Fitting a minibinder to a DUF6968 domain-containing protein

How can one small protein complement charged, greasy and backbone groups all at once? This site on a DUF6968 domain-containing protein from Gammaproteobacteria spreads all three across strands, helices and loops. Every structure and binding effect described here is a computer prediction, not a measurement.

Target sequence: MTDIFIERRLTLQNSGEVCVRLFRPTLDDVDYRCDVHIDWPDRQQRLHVFGIDAVQALFLAMQCAHAELLASPEHGSRTLTWLGGYDFGLPLVGALTSSGHGGTYAK

Starting binder, 80 residues: MLKKFLEKLNEEFDEEVKEIVIKVLEKALENIDKIEEKDYSSVGRAIRKELRKKGFESALKYGEFDYVYIKFIIKYYKNQ

A model of the two together, with the target as the first chain:
Amino acid sequence: MTDIFIERRLTLQNSGEVCVRLFRPTLDDVDYRCDVHIDWPDRQQRLHVFGIDAVQALFLAMQCAHAELLASPEHGSRTLTWLGGYDFGLPLVGALTSSGHGGTYAK
Amino acid sequence: MLKKFLEKLNEEFDEEVKEIVIKVLEKALENIDKIEEKDYSSVGRAIRKELRKKGFESALKYGEFDYVYIKFIIKYYKNQ
Repeated sequence: MTDIFIERRLTLQNSGEVCVRLFRPTLDDVDYRCDVHIDWPDRQQRLHVFGIDAVQALFLAMQCAHAELLASPEHGSRTLTWLGGYDFGLPLVGALTSSGHGGTYAK
Repeated sequence: MLKKFLEKLNEEFDEEVKEIVIKVLEKALENIDKIEEKDYSSVGRAIRKELRKKGFESALKYGEFDYVYIKFIIKYYKNQ
């Protein structure tokens, strides 16, 4: 069931590129799973996220990828760039919640 | 110590939601040293499944308790 996926290639100083791939969200029981692959020249990350629907799963997958890029040694050493910069063009990563609406939910 | 941290971290949630989140997290993180990055979203998923079961489906609109949330908790706890 390999489906249409989205990818982003980022530049590594001295060693080529990093490939981020997000796979088509698929229903997994009651919610949607979106796989996230990050291929570094020397290692691979194979992650996934779950969202309430395909849209949310894809959005959360982009945040997952963004968090991993920001946490990477390559970002810390400023060797990882996208379009020549350190803004990777992915959704913002919040520490706790992305919405600011936390804590107040109706049944 | 984990419970106190989780209560502060989740202090803005409705009390019943907070109780559910903390209970699921305490159980899921019993073996925190064995939890790897590939497992983070499954921990968050467990929280969301329990919230859905208890009738708090609206809590899921904003993607709460996701990969980033769990990563933050685990990194904080491992630095204790």

Each variant mutates the running best, initially the starting binder, and its mutations carry forward only if it is predicted to do better.

The first variant is Phe13Tyr + Arg52Lys + Leu60Ser. In the binder, loop residue Phe13 rests on target Gly103 and Tyr105, Arg52 grazes the surface, and Leu60 meets target Ile52 and Gln56. Against the running best, this variant loses on predicted affinity. Tyr13 keeps only target Tyr105, while Lys52 and Ser60 hold no lasting contact. Serine is probably too small and polar to replace leucine, though the other mutations may contribute.

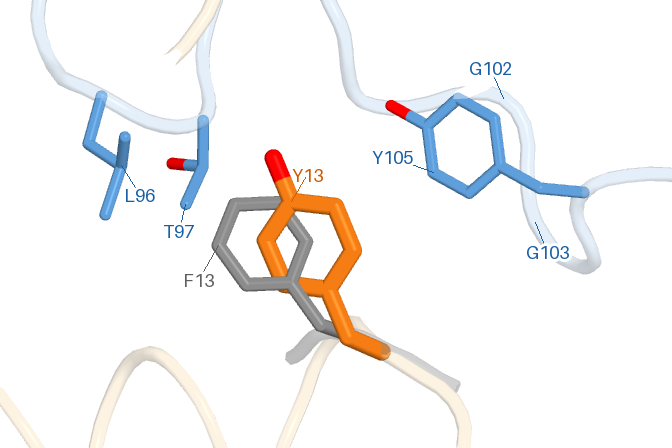
Phe13Tyr near target Gly103 and Tyr105, with the old side chain gray, the new one orange and target residues blue. In every panel, a dashed line is a polar contact in that particular model; a bond that most other predictions lack is treated as absent in the text.

Next comes Glu64Asp + Phe72Tyr + Lys75Leu. Binder Glu64 hydrogen-bonds from a loop to target Tyr105; on helix 5, Phe72 leans on target Leu96 and Lys75 has no regular partner. Predicted binding is essentially unaffected. Asp64 bonds to target His101 as well as Tyr105, but Tyr72 lets go of target Leu96, so gain and loss may cancel.

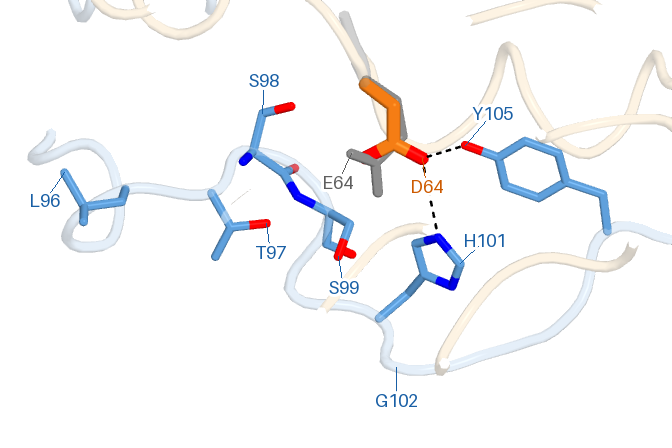
Glu64Asp beside target His101 and Tyr105.

In Phe56Leu + Ser58Glu + Lys71Arg, the original residues respectively lie against target Lys107, hydrogen-bond to the target's Ala106 backbone and form a salt bridge with target Glu68. The combination is likely a large setback. Arg71 keeps the bridge, but Leu56 and Glu58 disengage and the binder shifts. Helix 4 seems to lose its hold on the target's tail.

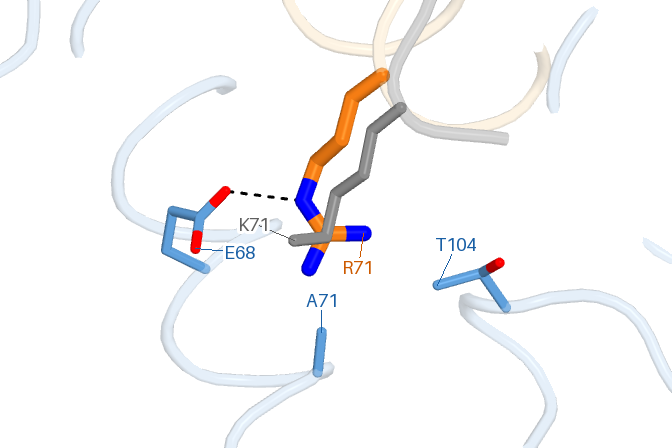
Lys71Arg beside target Glu68 and Ala71.

Consider Ser58Val + Ala59Ser + Tyr67Asp. Binder Ser58 and Ala59 meet target Ala106 and Tyr105, while Tyr67 on helix 5 covers target Leu47, Cys64 and Glu68, hydrogen-bonding to the last. Against the running best, this variant loses heavily on computed affinity. It cannot be placed reliably, so its contacts are unknown. Plausibly, aspartate repels target Glu68 and valine lacks a needed hydroxyl.

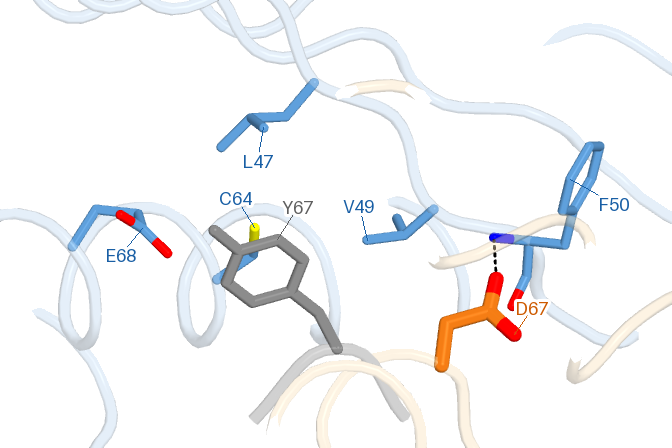
Tyr67Asp with target Leu47, Cys64 and Glu68.

Ser58Asp + Asp66Ile + Tyr67Lys revisits the same serine and tyrosine, adding a loop aspartate that touches target Leu60. Modelled binding suffers greatly. Again no trustworthy arrangement emerges. Lysine could in principle pair with target Glu68, but charge alone apparently cannot make up for the lost ring and accompanying changes.

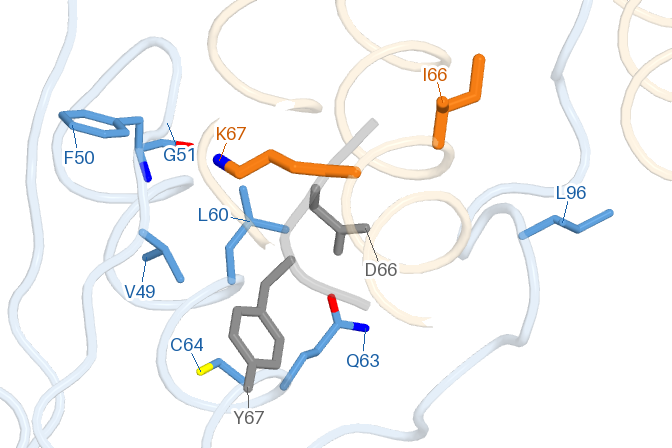
Tyr67Lys and Asp66Ile, overlaid on the earlier design's pose, near target Leu60, Gln63 and Cys64.

Now take Glu37Pro + Ser42Asp + Lys75Met. On binder helix 3, Glu37 hydrogen-bonds to target Gln45 and sits near target Glu68, while Ser42 brushes target His48 and Phe50. Binder Lys75 is unpartnered. This set is likely an improvement, and it becomes the running best. Asp42 hydrogen-bonds to target His48, Pro37 skims target Leu47, and Met75 stays free. The new bond and relief of repulsion between the glutamates may both help.

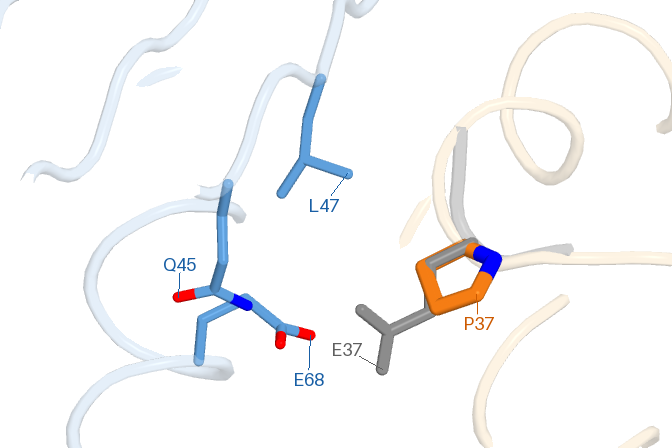
Glu37Pro with target Gln45, Leu47 and Glu68.

Arg45Trp + Ala59Met + Val68Tyr adds bulk. Binder Arg45 forms salt bridges with target Asp28 and Asp31 and lies on target Phe50; Ala59 touches target Tyr105, and Val68 target Val93. Against the running best, the variant loses badly on predicted affinity. Trp45 and Tyr68 both make contacts, but Met59 detaches and the binder moves. Tryptophan's hydrogen bond to target Asp31 probably cannot replace charge pairing, and methionine may not fit.

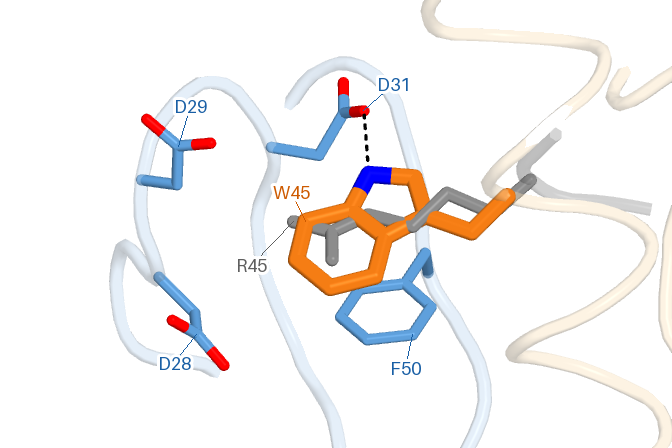
Arg45Trp among target Asp28, Asp29, Asp31 and Phe50.

Leu9Phe + Glu16Lys + Phe56Ile alters a helix 1 leucine touching target Leu96, a helix 2 glutamate paired with target Lys107, and a ring resting on target Tyr105 and Lys107. Computed binding suffers. The binder repositions, and none of the new residues engages steadily. Reversing the charge presumably turns attraction into repulsion, while isoleucine lacks the ring's flat face.

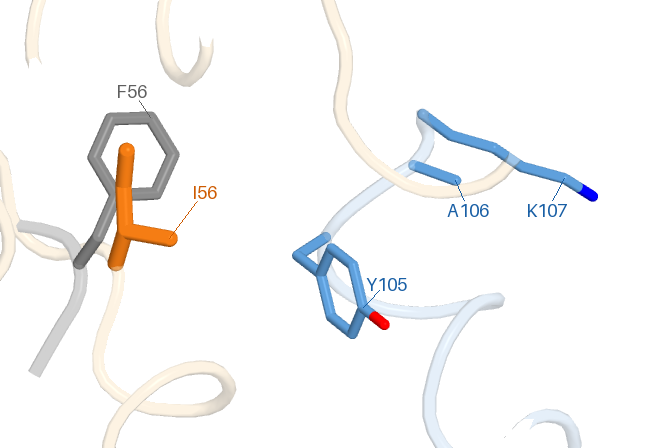
Phe56Ile beside target Tyr105, Ala106 and Lys107.

Tyr62Gln + Tyr67His + Tyr69Glu replaces tyrosines that contact, respectively, target His101, the target's Leu47, Cys64 and Glu68 patch, and target Leu96. It is likely a setback. In a shifted complex, Gln62 only grazes target Gln56 and Glu69 has no partner. His67 retains target Cys64 and the Glu68 hydrogen bond but misses Leu47, suggesting that lost aromatic packing matters.

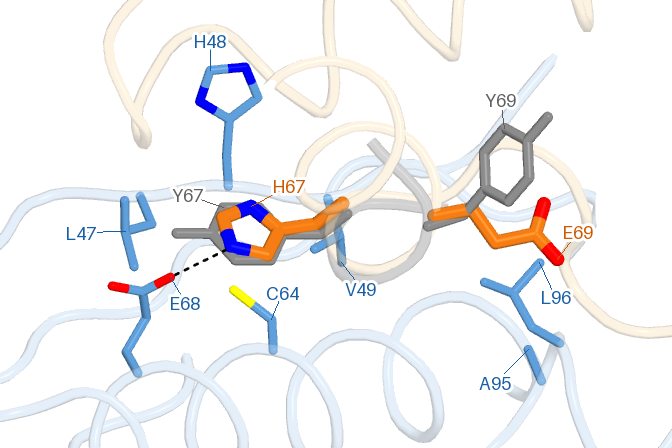
Tyr67His and Tyr69Glu with target Leu47, Cys64, Glu68 and Leu96.

In Arg45Phe + Lys49Arg + Ala59Arg, the old arginine pairs with target Asp28 and Asp31, the lysine pairs with target Asp29, and the alanine touches target Tyr105. Against the running best, this variant loses on modelled affinity. Phe45 lies on target Val30, Asp31 and Phe50, Arg49 keeps its bridge, and Arg59 finds no partner. As the binder shifts, its Arg48 and Arg52 reach target Asp31, perhaps cushioning the loss.

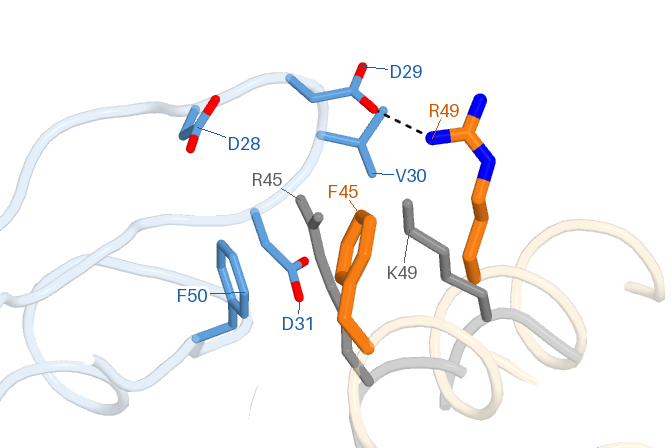
Arg45Phe and Lys49Arg near target Asp28, Asp29, Asp31 and Phe50.

Tyr62Lys + Gly63Gln + Glu64Ile rewrites the end of helix 4 and the following loop. The tyrosine touches target His101, the glycine skims target Gln56 and Leu60, and the glutamate bonds to target Tyr105. Predicted binding suffers. Gln63 settles against target Leu60, but both neighbors disengage and the binder moves, which apparently outweighs the gain.

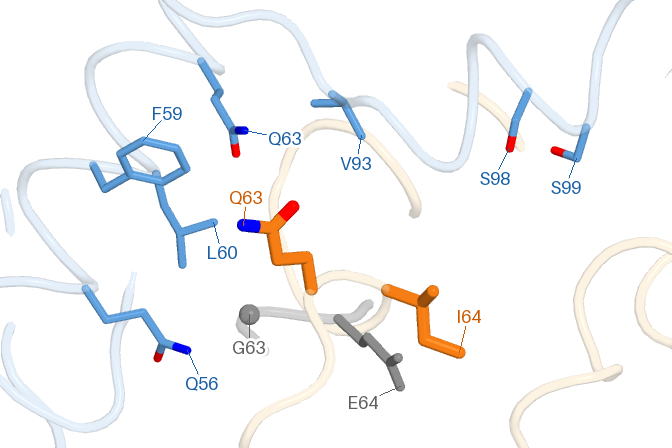
Gly63Gln and Glu64Ile near target Gln56, Leu60 and Val93.

Glu16Asp + Arg45Leu + Arg52Ala changes the binder's partners for, in turn, target Lys107, target Asp28 and Asp31, and target Val30. It is likely a major setback. No dependable placement is found. Removing two positive charges beside an acidic patch is a reasonable suspect, as is aspartate's shorter reach.

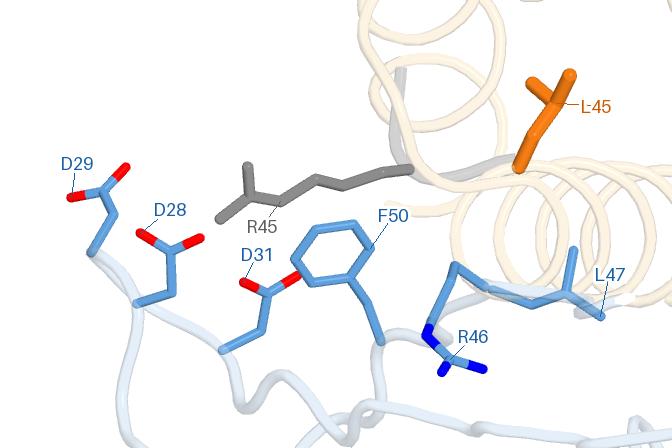
Arg45Leu, overlaid on the earlier design's pose, near target Asp28, Asp31 and Phe50.

With Val17Ile + Gly55Gln + Lys61Glu, the original valine touches target Tyr105, the loop glycine brushes target Ala106 and Lys107, and the lysine's backbone bonds to target Gln56. Against the running best, the variant loses sharply on expected affinity. Its position is too uncertain for contacts to explain why, though the loop may need glycine's flexibility.

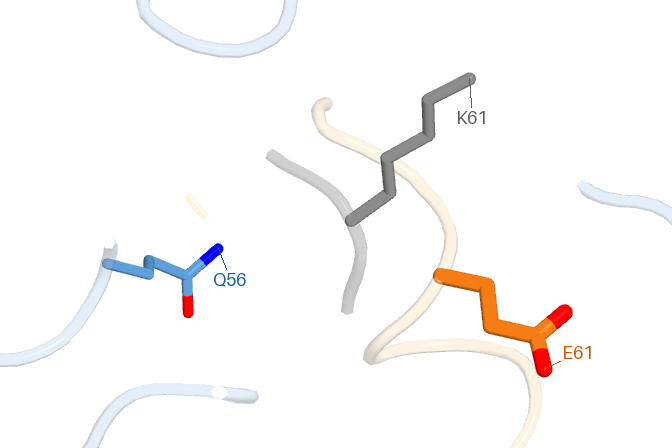
Lys61Glu, overlaid on the earlier design's pose, beside target Gln56.

Next is Asp14Glu + Lys38Ala + Lys71Arg. Binder Asp14 bonds backbone to backbone with target Gly103, Lys38 skims target Arg46 through His48, and Lys71 pairs with target Glu68. Computed binding is about unchanged, so the running best stays. Glu14 now touches target Thr104, while Ala38 and Arg71 behave like their predecessors, which looks like an even trade.

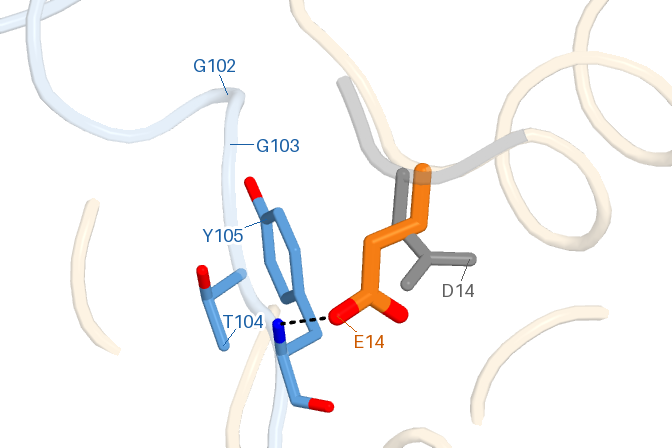
Asp14Glu near target Gly103 and Thr104.

In Leu6Ile + Lys71Arg + Tyr77Phe, only the old lysine has a steady partner, target Glu68; the others sit in helices 1 and 5. The set is likely an improvement, and it carries forward. Arg71 keeps the salt bridge, while Ile6 and Phe77 stay off the target. Contacts do not explain the gain, and arginine alone cannot be credited, having also appeared in a tie and a large loss.

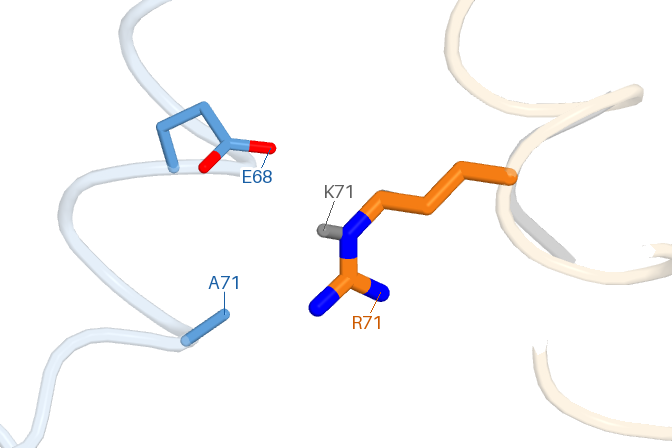
Lys71Arg with target Glu68 and Ala71.

Asp14Pro + Lys18Phe + Ser41Gly changes the aspartate bonded to target Gly103, an unpartnered lysine, and a helix 3 serine that bonds to the target's His48 backbone and nestles against His48, Val49 and Phe50. Predicted binding suffers. Pro14 and Phe18 hold no contact, and Gly41 only grazes the strand. The lost hydrogen bonds and close fit probably outweigh contacts gained elsewhere.

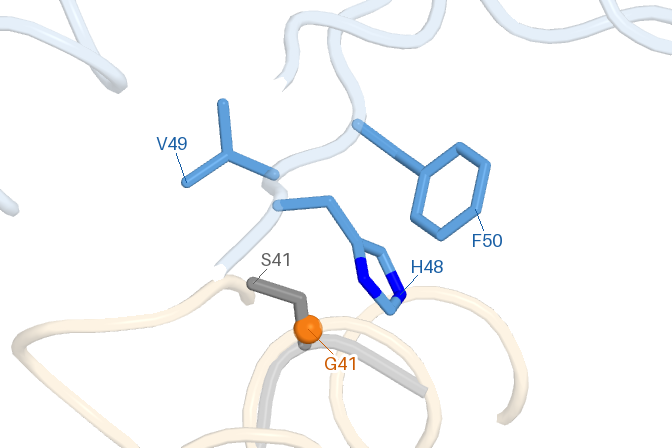
Ser41Gly beside target His48, Val49 and Phe50.

The overall best carries Leu6Ile + Glu37Pro + Ser42Asp + Lys71Arg + Lys75Met + Tyr77Phe. It is predicted to bind better than the start, with a confidently modelled interface.

Final sequence: MLKKFIEKLNEEFDEEVKEIVIKVLEKALENIDKIEPKDYSDVGRAIRKELRKKGFESALKYGEFDYVYIRFIIMYFKNQ

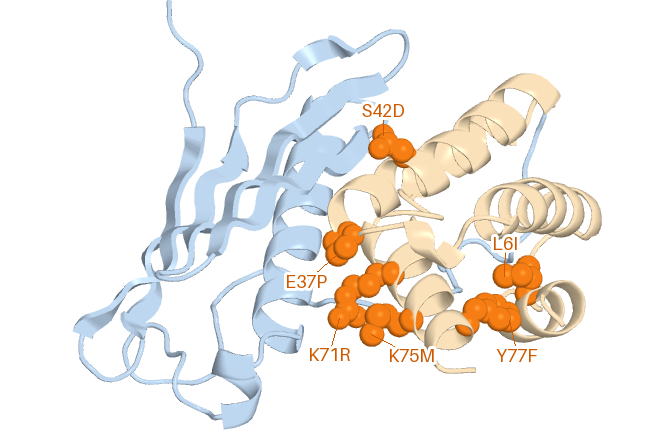
The whole final complex, with the target pale blue, the binder pale orange and side chains that differ from the start as orange spheres.

Because mutations came in groups, lessons about single positions remain inferences. On binder helix 3, the predictions favor arginine at 45 facing target Asp28 and Asp31, serine at 41 against the strand, aspartate at 42 for target His48, and no negative charge at 37. On helix 5, they favor tyrosine at 67 over target Leu47, Cys64 and Glu68, with a positive residue at 71.

Along the target's tail, they favor binder Glu16 and Phe56 for target Lys107, small residues at 58 and 59, an aromatic ring at 62 and a carboxylate at 64. Nearby, binder Leu60 supplies a nonpolar partner for target Ile52. They disfavor hydrophobic replacements at 45, bulk at 59, charge at 67, and trading the interface's aromatic rings for smaller or charged side chains.